# Reading a minibinder's interface with a thioredoxin-family protein

The starting design is a 66-residue helical minibinder. Its first and third helices rest on a helical face of the target, a thioredoxin-family protein from Pseudomonas, while its tail reaches neighbouring loops.

Target sequence: MSMISLHNPFTLKSLLERYEHHRPSLLLIRSESCPPCVELHPQLETLAGQWPRVDFYEFNVDTCADPQQDFELTQLFQWWGVKYLPSQIFLATGLTPDIISTRRLDVIERKLHALSRPAADLTPPGIQPR

Starting binder: QKFSKKSKKIFIKFYKIIKKLTKFSKKTARKIIKKLLKKYGDPNLASSVLLYIPLAFVRAGKYYLQ

Structure prediction before any mutation:
């Protein structure tokens, strides 16, 4: 499975605002001028192949270079709280979009596991080193 | 919010200005743009223009990590 590229802010808006998602989804917000984005992108392409029940999307902010599209994109980022790159948005039916900004693949995988299974199986965390 | 044709032309002007201000800090660019926007007295235009600043800086390679 490869990531689905979104290039249009209106298509991005449609994805973020929909209540029903056919499958759980991860959306990567990235730019070519963002070094951690460039490092993370191939790792997420590989990860997408390991999670066939999750739809992986990407949105490259470099592709919208006209004022109307950029106006829409800035409104979306402000509304959903996208402040840094790379950002990851986790989507599932009936859930409020969950936005994080990390370069750590293990954090992303942990979120994917939580997104793909019932919360009732959650065990309180044990004692951790400080 | 609805833009008139005149307001859209002014937004496009600021859009071009902001792209040139990416050589300064984001805070400096914001201050310059706020001062220029006072001449128009349109809060909806001002809000829209100011929201573009972070995006322009990311595209200029001025992204910073947390």
């Amino acid at each position: 499975m490869s990531m689905i590229s979104l290039h249009n802010p209106f298509t991005l808006k449609s994805l973020l605002e929909r209540y029903e998602h056919h499958r759980p989804s991860l959306l990567l917000i990235r730019s070519e001028s963002c070094p951690p984005c460039v490092e993370l992108h191939p790792q997420l392409e590989t990860l997408a192949g390991q999670w066939p029940r999750v739809d992986f999307y990407e949105f490259n902010v470099d592709t919208c270079a006209d004022p109307q599209q950029d106006f829409e994109l800035t409104q979306l980022f402000q509304w959903w709280g996208v402040k840094y790159l790379p950002s990851q948005i986790f989507l599932a039916t009936g859930l409020t979009p969950d936005i994080i900004s990390t370069r750590r693949l293990d954090v992303i995988e942990r979120k994917l596991h939580a997104l793909s299974r019932p919360a009732a199986d959650l065990t309180p965390p044990g004692i951790q080193p400080r | 919010q609805k833009f008139s044709k005149k307001s859209k032309k002014i937004f496009i002007k600021f859009y071009k200005i902001i792209k040139k201000l990416t050589k300064f800090s984001k805070k400096t660019a914001r201050k310059i743009i706020k001062k220029l926007l006072k001449k128009y007295g349109d809060p909806n235009l001002a809000s829209s223009v100011l929201l573009y600043i972070p995006l322009a800086f990311v595209r200029a390679g001025k992204y910073y990590l947390q």

Binder F3 and F11 lie against target F71, while binder Y15, Y52, L55 and R59 gather around target D70. Farther along, binder V58 and Y63 meet target L85.

Every structure and binding effect described here is computed, not measured. Each step makes one or more substitutions in the incumbent, the best design so far, and is compared with it.

## Helices 1 and 3

Binder I12, in helix 1, touches target P67. What does the larger aromatic side chain of I12→F do?

Result: The variant ranks about level with the incumbent, which stays. F12 keeps P67 and reaches target Q68, so there appears to be room for a ring but little reward.

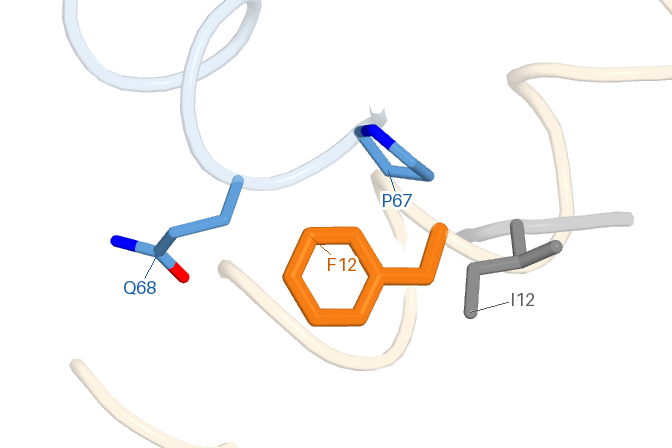
Binder I12→F beside target P67 and Q68, with the old side chain gray, the new one orange and target residues blue. Here and below, any dashes link polar atoms that lie close in one sampled model; the description keeps to bonds found in a majority of the models.

In helix 3, binder L55 rests against target V61, D70 and L73. How does L55→K fare?

Result: It is predicted to bind far more weakly, and no reliable complex emerges. Although D70 offers an opposite charge, burying lysine beside valine and leucine probably costs too much.

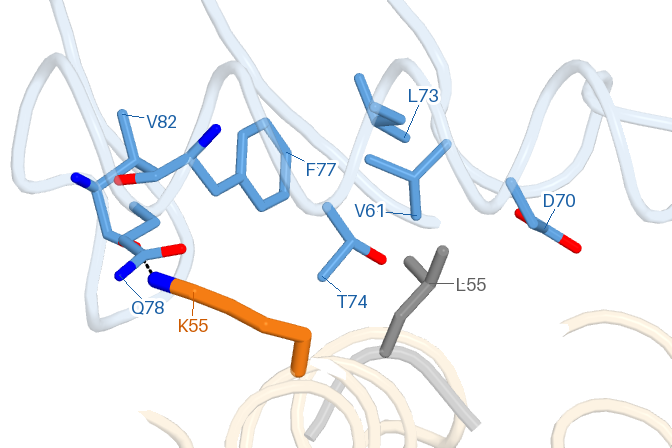
Binder L55→K among target V61, D70, L73 and F77.

Binder Y15 lies along target D66, P67 and D70, hydrogen-bonding to D70 and the A65 backbone, while binder L51 touches target Q78. What follows from Y15→F/L51→F?

Result: The pair scores below the incumbent, and its placement is uncertain. Removing the hydroxyl or crowding position 51 could be responsible, but the two cannot be separated.

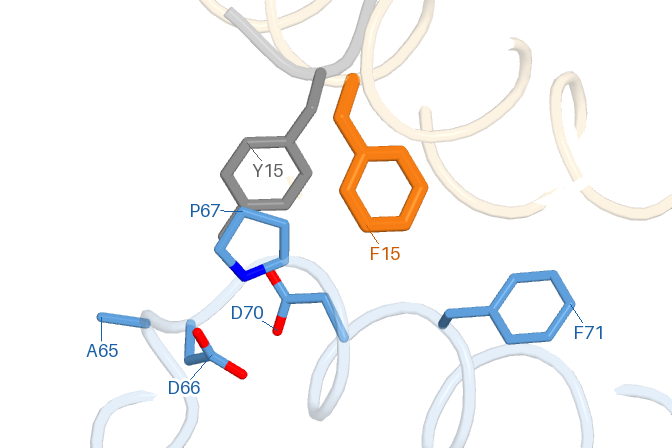
Binder Y15→F near target A65, D66, P67 and D70.

Binder V58 touches target L85, and its backbone hydrogen-bonds to target S33. Does V58→Y suit this spot?

Result: The variant ranks worse, without a dependable binding arrangement. Tyrosine may fit poorly where the binder's backbone comes so close to the target.

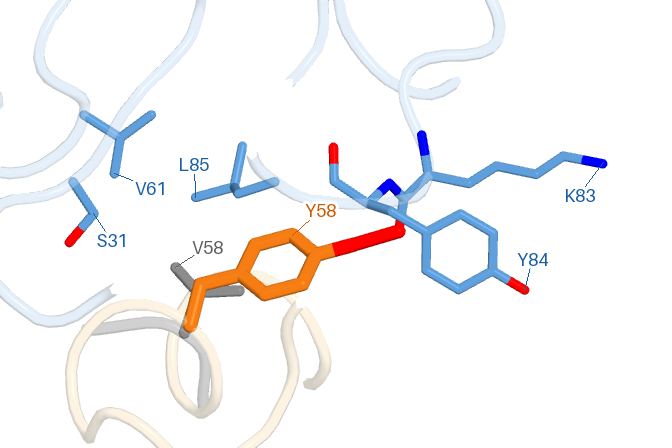
Binder V58→Y near target S31, V61, Y84 and L85.

Binder F3, in the opening loop, touches target F71, and binder L55 sits against target V61, D70 and L73. What comes of F3→Y/L55→I?

Result: This design is predicted to bind more tightly and becomes the incumbent. Y3 keeps F71 and adds target Q75, while I55 settles against target L73, T74 and F77. Binder Y52 also gains a hydrogen bond to D70, though binder I12 leaves P67. A better hydrophobic fit is plausible, but neither substitution can claim the gain alone.

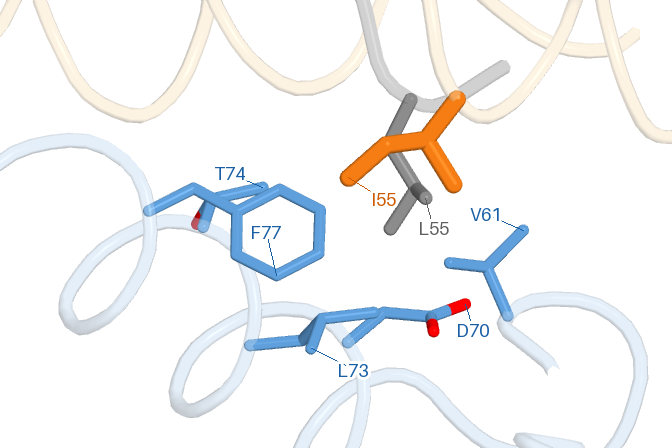
Binder L55→I among target V61, D70, L73, T74 and F77.

## The N-terminal end and the D70 region

Binder Q1 touches target W79, and binder Y3 touches target F71 and Q75. Where does Q1→V/Y3→F leave the design?

Result: It scores far below the incumbent. V1 makes no lasting contact, while F3 keeps both of the tyrosine's partners. Losing the W79 contact or the hydroxyl may matter, though these small differences hardly explain so large a drop.

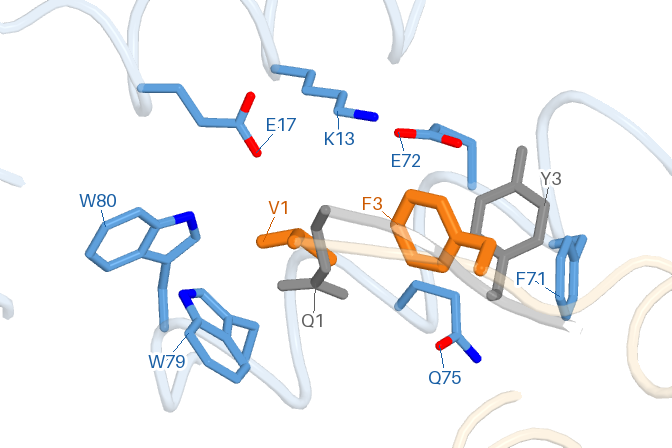
Binder Q1→V/Y3→F near target F71, Q75 and W79.

Binder S7, in helix 1, only grazes target F71. What happens when S7→F puts a ring there?

Result: The variant is inferior by the score. F7 does meet F71, and binder S48 gains a hydrogen bond to target Q75, but binder Y52 loses its bond to D70. The added contact may come at the price of disturbing the fit elsewhere.

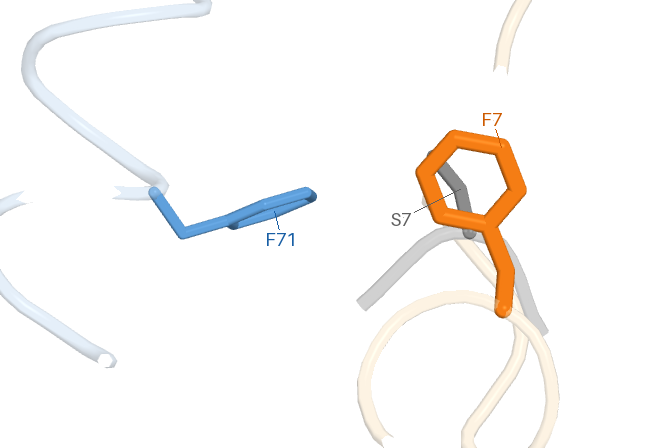
Binder S7→F beside target F71.

Binder R59 forms a salt bridge with target D70, hydrogen-bonds to the V61 backbone and touches D62 and C64. With binder Y3 against target F71 and Q75, what is the effect of Y3→A/R59→N?

Result: The pair is predicted to bind much worse, and the model cannot place it with confidence. Alanine lacks the ring, and asparagine lacks arginine's reach and charge, so either could contribute.

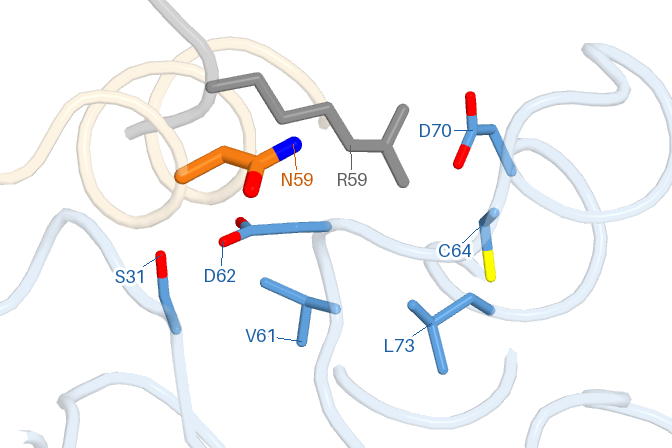
Binder R59→N near target V61, D62, C64 and D70.

Binder K8 touches target Q68 and F71, and binder R59 again starts paired with D70. How does K8→Q/R59→V compare?

Result: It ranks worse, and the binder shifts on the target. Q8 merely brushes F71, V59 lies against target D70, L73, T74 and F77, and binder Y15 hydrogen-bonds to T74 instead of D70. Arginine may help fix the binder's position, although the change at 8 clouds that inference.

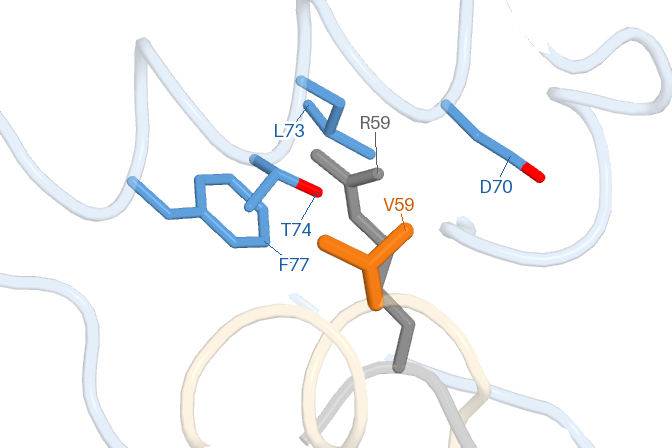
Binder R59→V near target D70, L73, T74 and F77, with the old binder laid onto the new pose.

Binder Y15 touches target D66 and P67 and hydrogen-bonds to D70, whereas binder Y40, in helix 2, has no consistent target partner. What does Y15→S/Y40→E change?

Result: The score is essentially unchanged, and the incumbent stays. Neither new side chain holds a contact, but binder I12, S47 and S48 pick up target P67, Q78 and Q75, respectively. Tyrosine at 15 seems dispensable, perhaps because these contacts compensate.

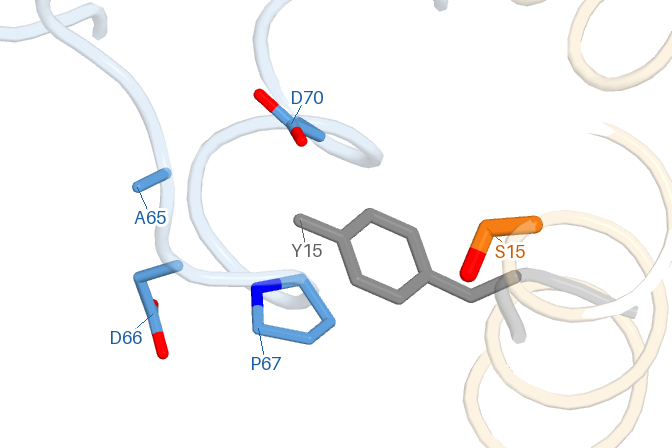
Binder Y15→S near target A65, D66, P67 and D70.

The incumbent thus still has binder Y15 against target D66, P67 and D70. What about Y15→R alone?

Result: The variant is superior by the score and is carried forward. R15 forms a salt bridge with D70, hydrogen-bonds to the target's A65 backbone and retains P67. Arginine probably suits this site because its long chain lies along the proline while its charged tip serves both the carboxylate and the backbone.

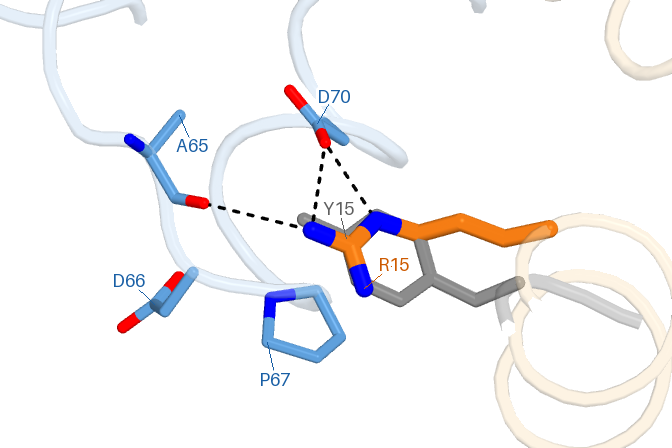
Binder Y15→R beside target A65, D66, P67 and D70.

## The C34 and L85 loops and the F71 face

In the binder's tail, Y63 touches target C34, P35, P36 and L85 and hydrogen-bonds to the L85 backbone, while Y64 touches P35. What does removing both hydroxyls with Y63→F/Y64→F do?

Result: The design is predicted to bind more weakly. F63 keeps C34, P35 and P36 but loses L85 and its hydrogen bond, and F64 drifts out of steady contact. The Y63 hydroxyl is a likely anchor, though it is not tested alone.

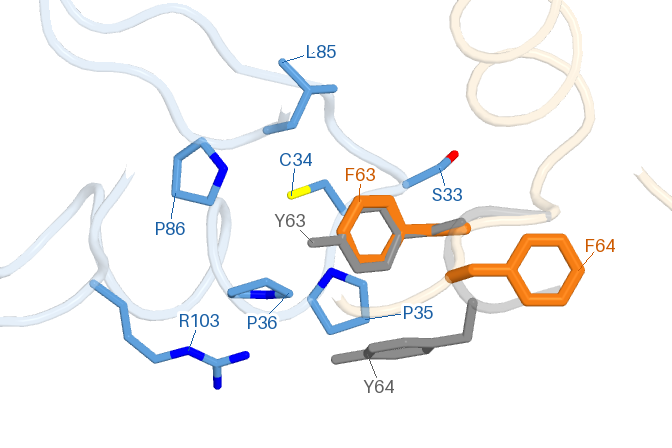
Binder Y63→F/Y64→F near target C34, P35, P36 and L85.

Binder V58 now nestles among target S31, S33, C34 and L85, its backbone still bonded to S33. How is the extra methylene of V58→I received?

Result: The variant ranks far worse. I58 keeps the backbone bond and L85, but no longer rests against S31, S33 or C34. The site appears to demand valine's particular shape. Bulk alone is an incomplete explanation, since tyrosine cost less in the starting design.

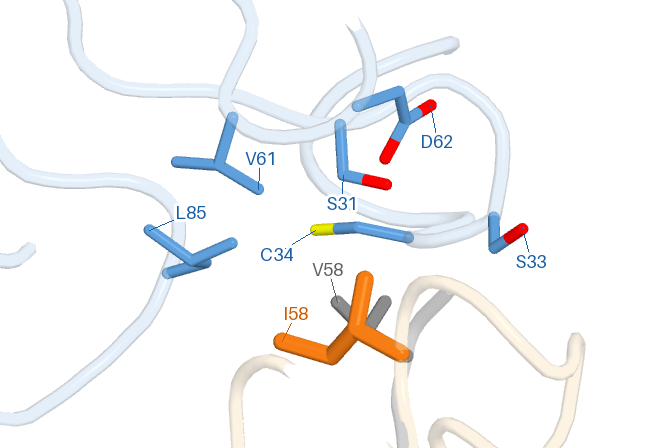
Binder V58→I among target S31, S33, C34 and L85.

Binder F11, in helix 1, covers target D70, F71 and T74. What is the consequence of F11→D?

Result: Predicted binding is far weaker, with no trustworthy pose. Aspartate removes a broad nonpolar surface and brings negative charge near D70, and both are probably costly.

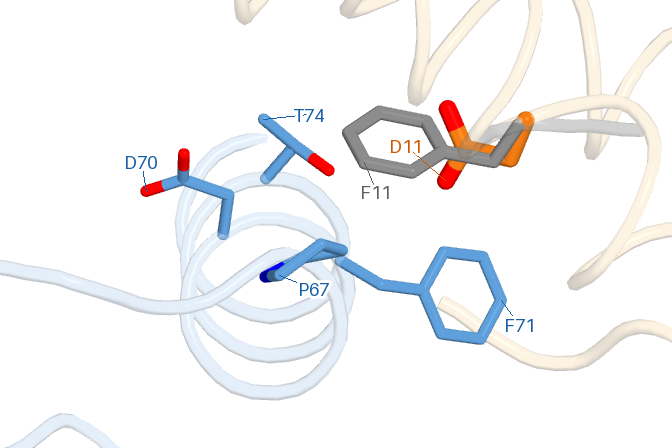
Binder F11→D near target D70, F71 and T74, with the variant laid onto the earlier design's pose.

Back at binder V58, among target S31, S33, C34 and L85, how does the flexible, charged side chain of V58→K do?

Result: It scores far below the incumbent, and the complex is left unresolved. Lysine probably matches this close-fitting site in neither shape nor charge.

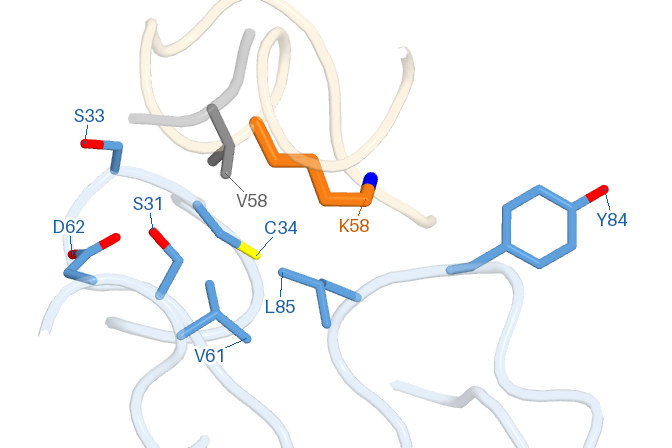
Binder V58→K near target S31, S33, C34 and L85.

Binder S48, in helix 3, touches target T74 and hydrogen-bonds to Q75. What does the nonpolar swap S48→L bring?

Result: The design is predicted to bind better and becomes the incumbent. L48 gives up the hydrogen bond but spans target F71, T74, Q75 and Q78. Binder Y3, S47 and the N44 backbone all gain hydrogen bonds to Q78, while binder Y52 loses T74 and Y64 loses P35. Leucine probably fills space that serine left open.

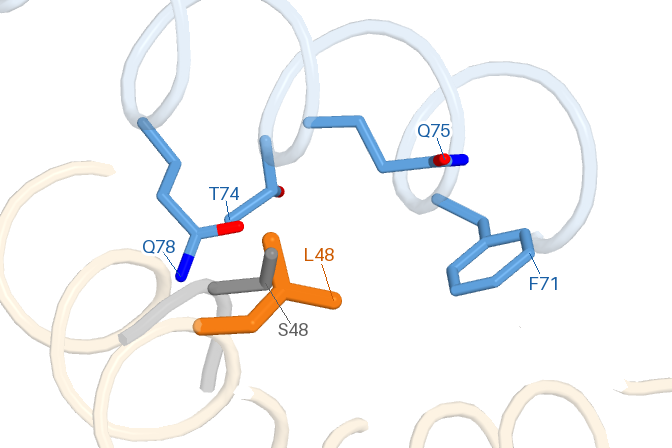
Binder S48→L against target F71, T74, Q75 and Q78.

## The assembled complex

The best design carries F3→Y/Y15→R/S48→L/L55→I. It ranks far better than the start, and its interface is predicted with confidence.

Final binder: QKYSKKSKKIFIKFRKIIKKLTKFSKKTARKIIKKLLKKYGDPNLASLVLLYIPIAFVRAGKYYLQ

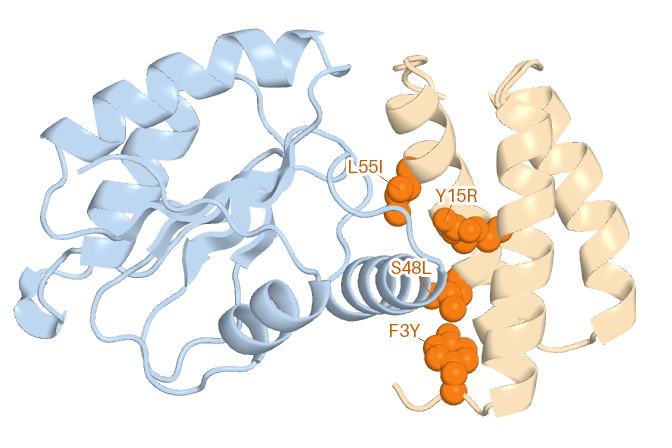
The whole final complex, with the target pale blue, the binder pale orange and side chains that differ from the start as orange spheres.

## What this target wants

Along the target's helical face, from F71 to Q78, the predictions favor nonpolar cover: phenylalanine at binder position 11, leucine at 48 and an aliphatic side chain at 55. Isoleucine at 55 and tyrosine at 3 are supported as a pair. Charge is disfavored where tested, as aspartate at 11 or lysine at 55, and a ring at 7 adds contact without benefit.

Around target D70, the models favor positive side chains that also reach the nearby backbone. Arginine at binder position 15 has direct support, while the case for keeping R59 rests on paired substitutions.

At the loops bearing target S33 and L85, the predictions favor leaving binder V58 alone, since tyrosine, isoleucine and lysine all rank worse. They also favor keeping the tail's tyrosines, especially Y63 with its hydrogen bond to the L85 backbone.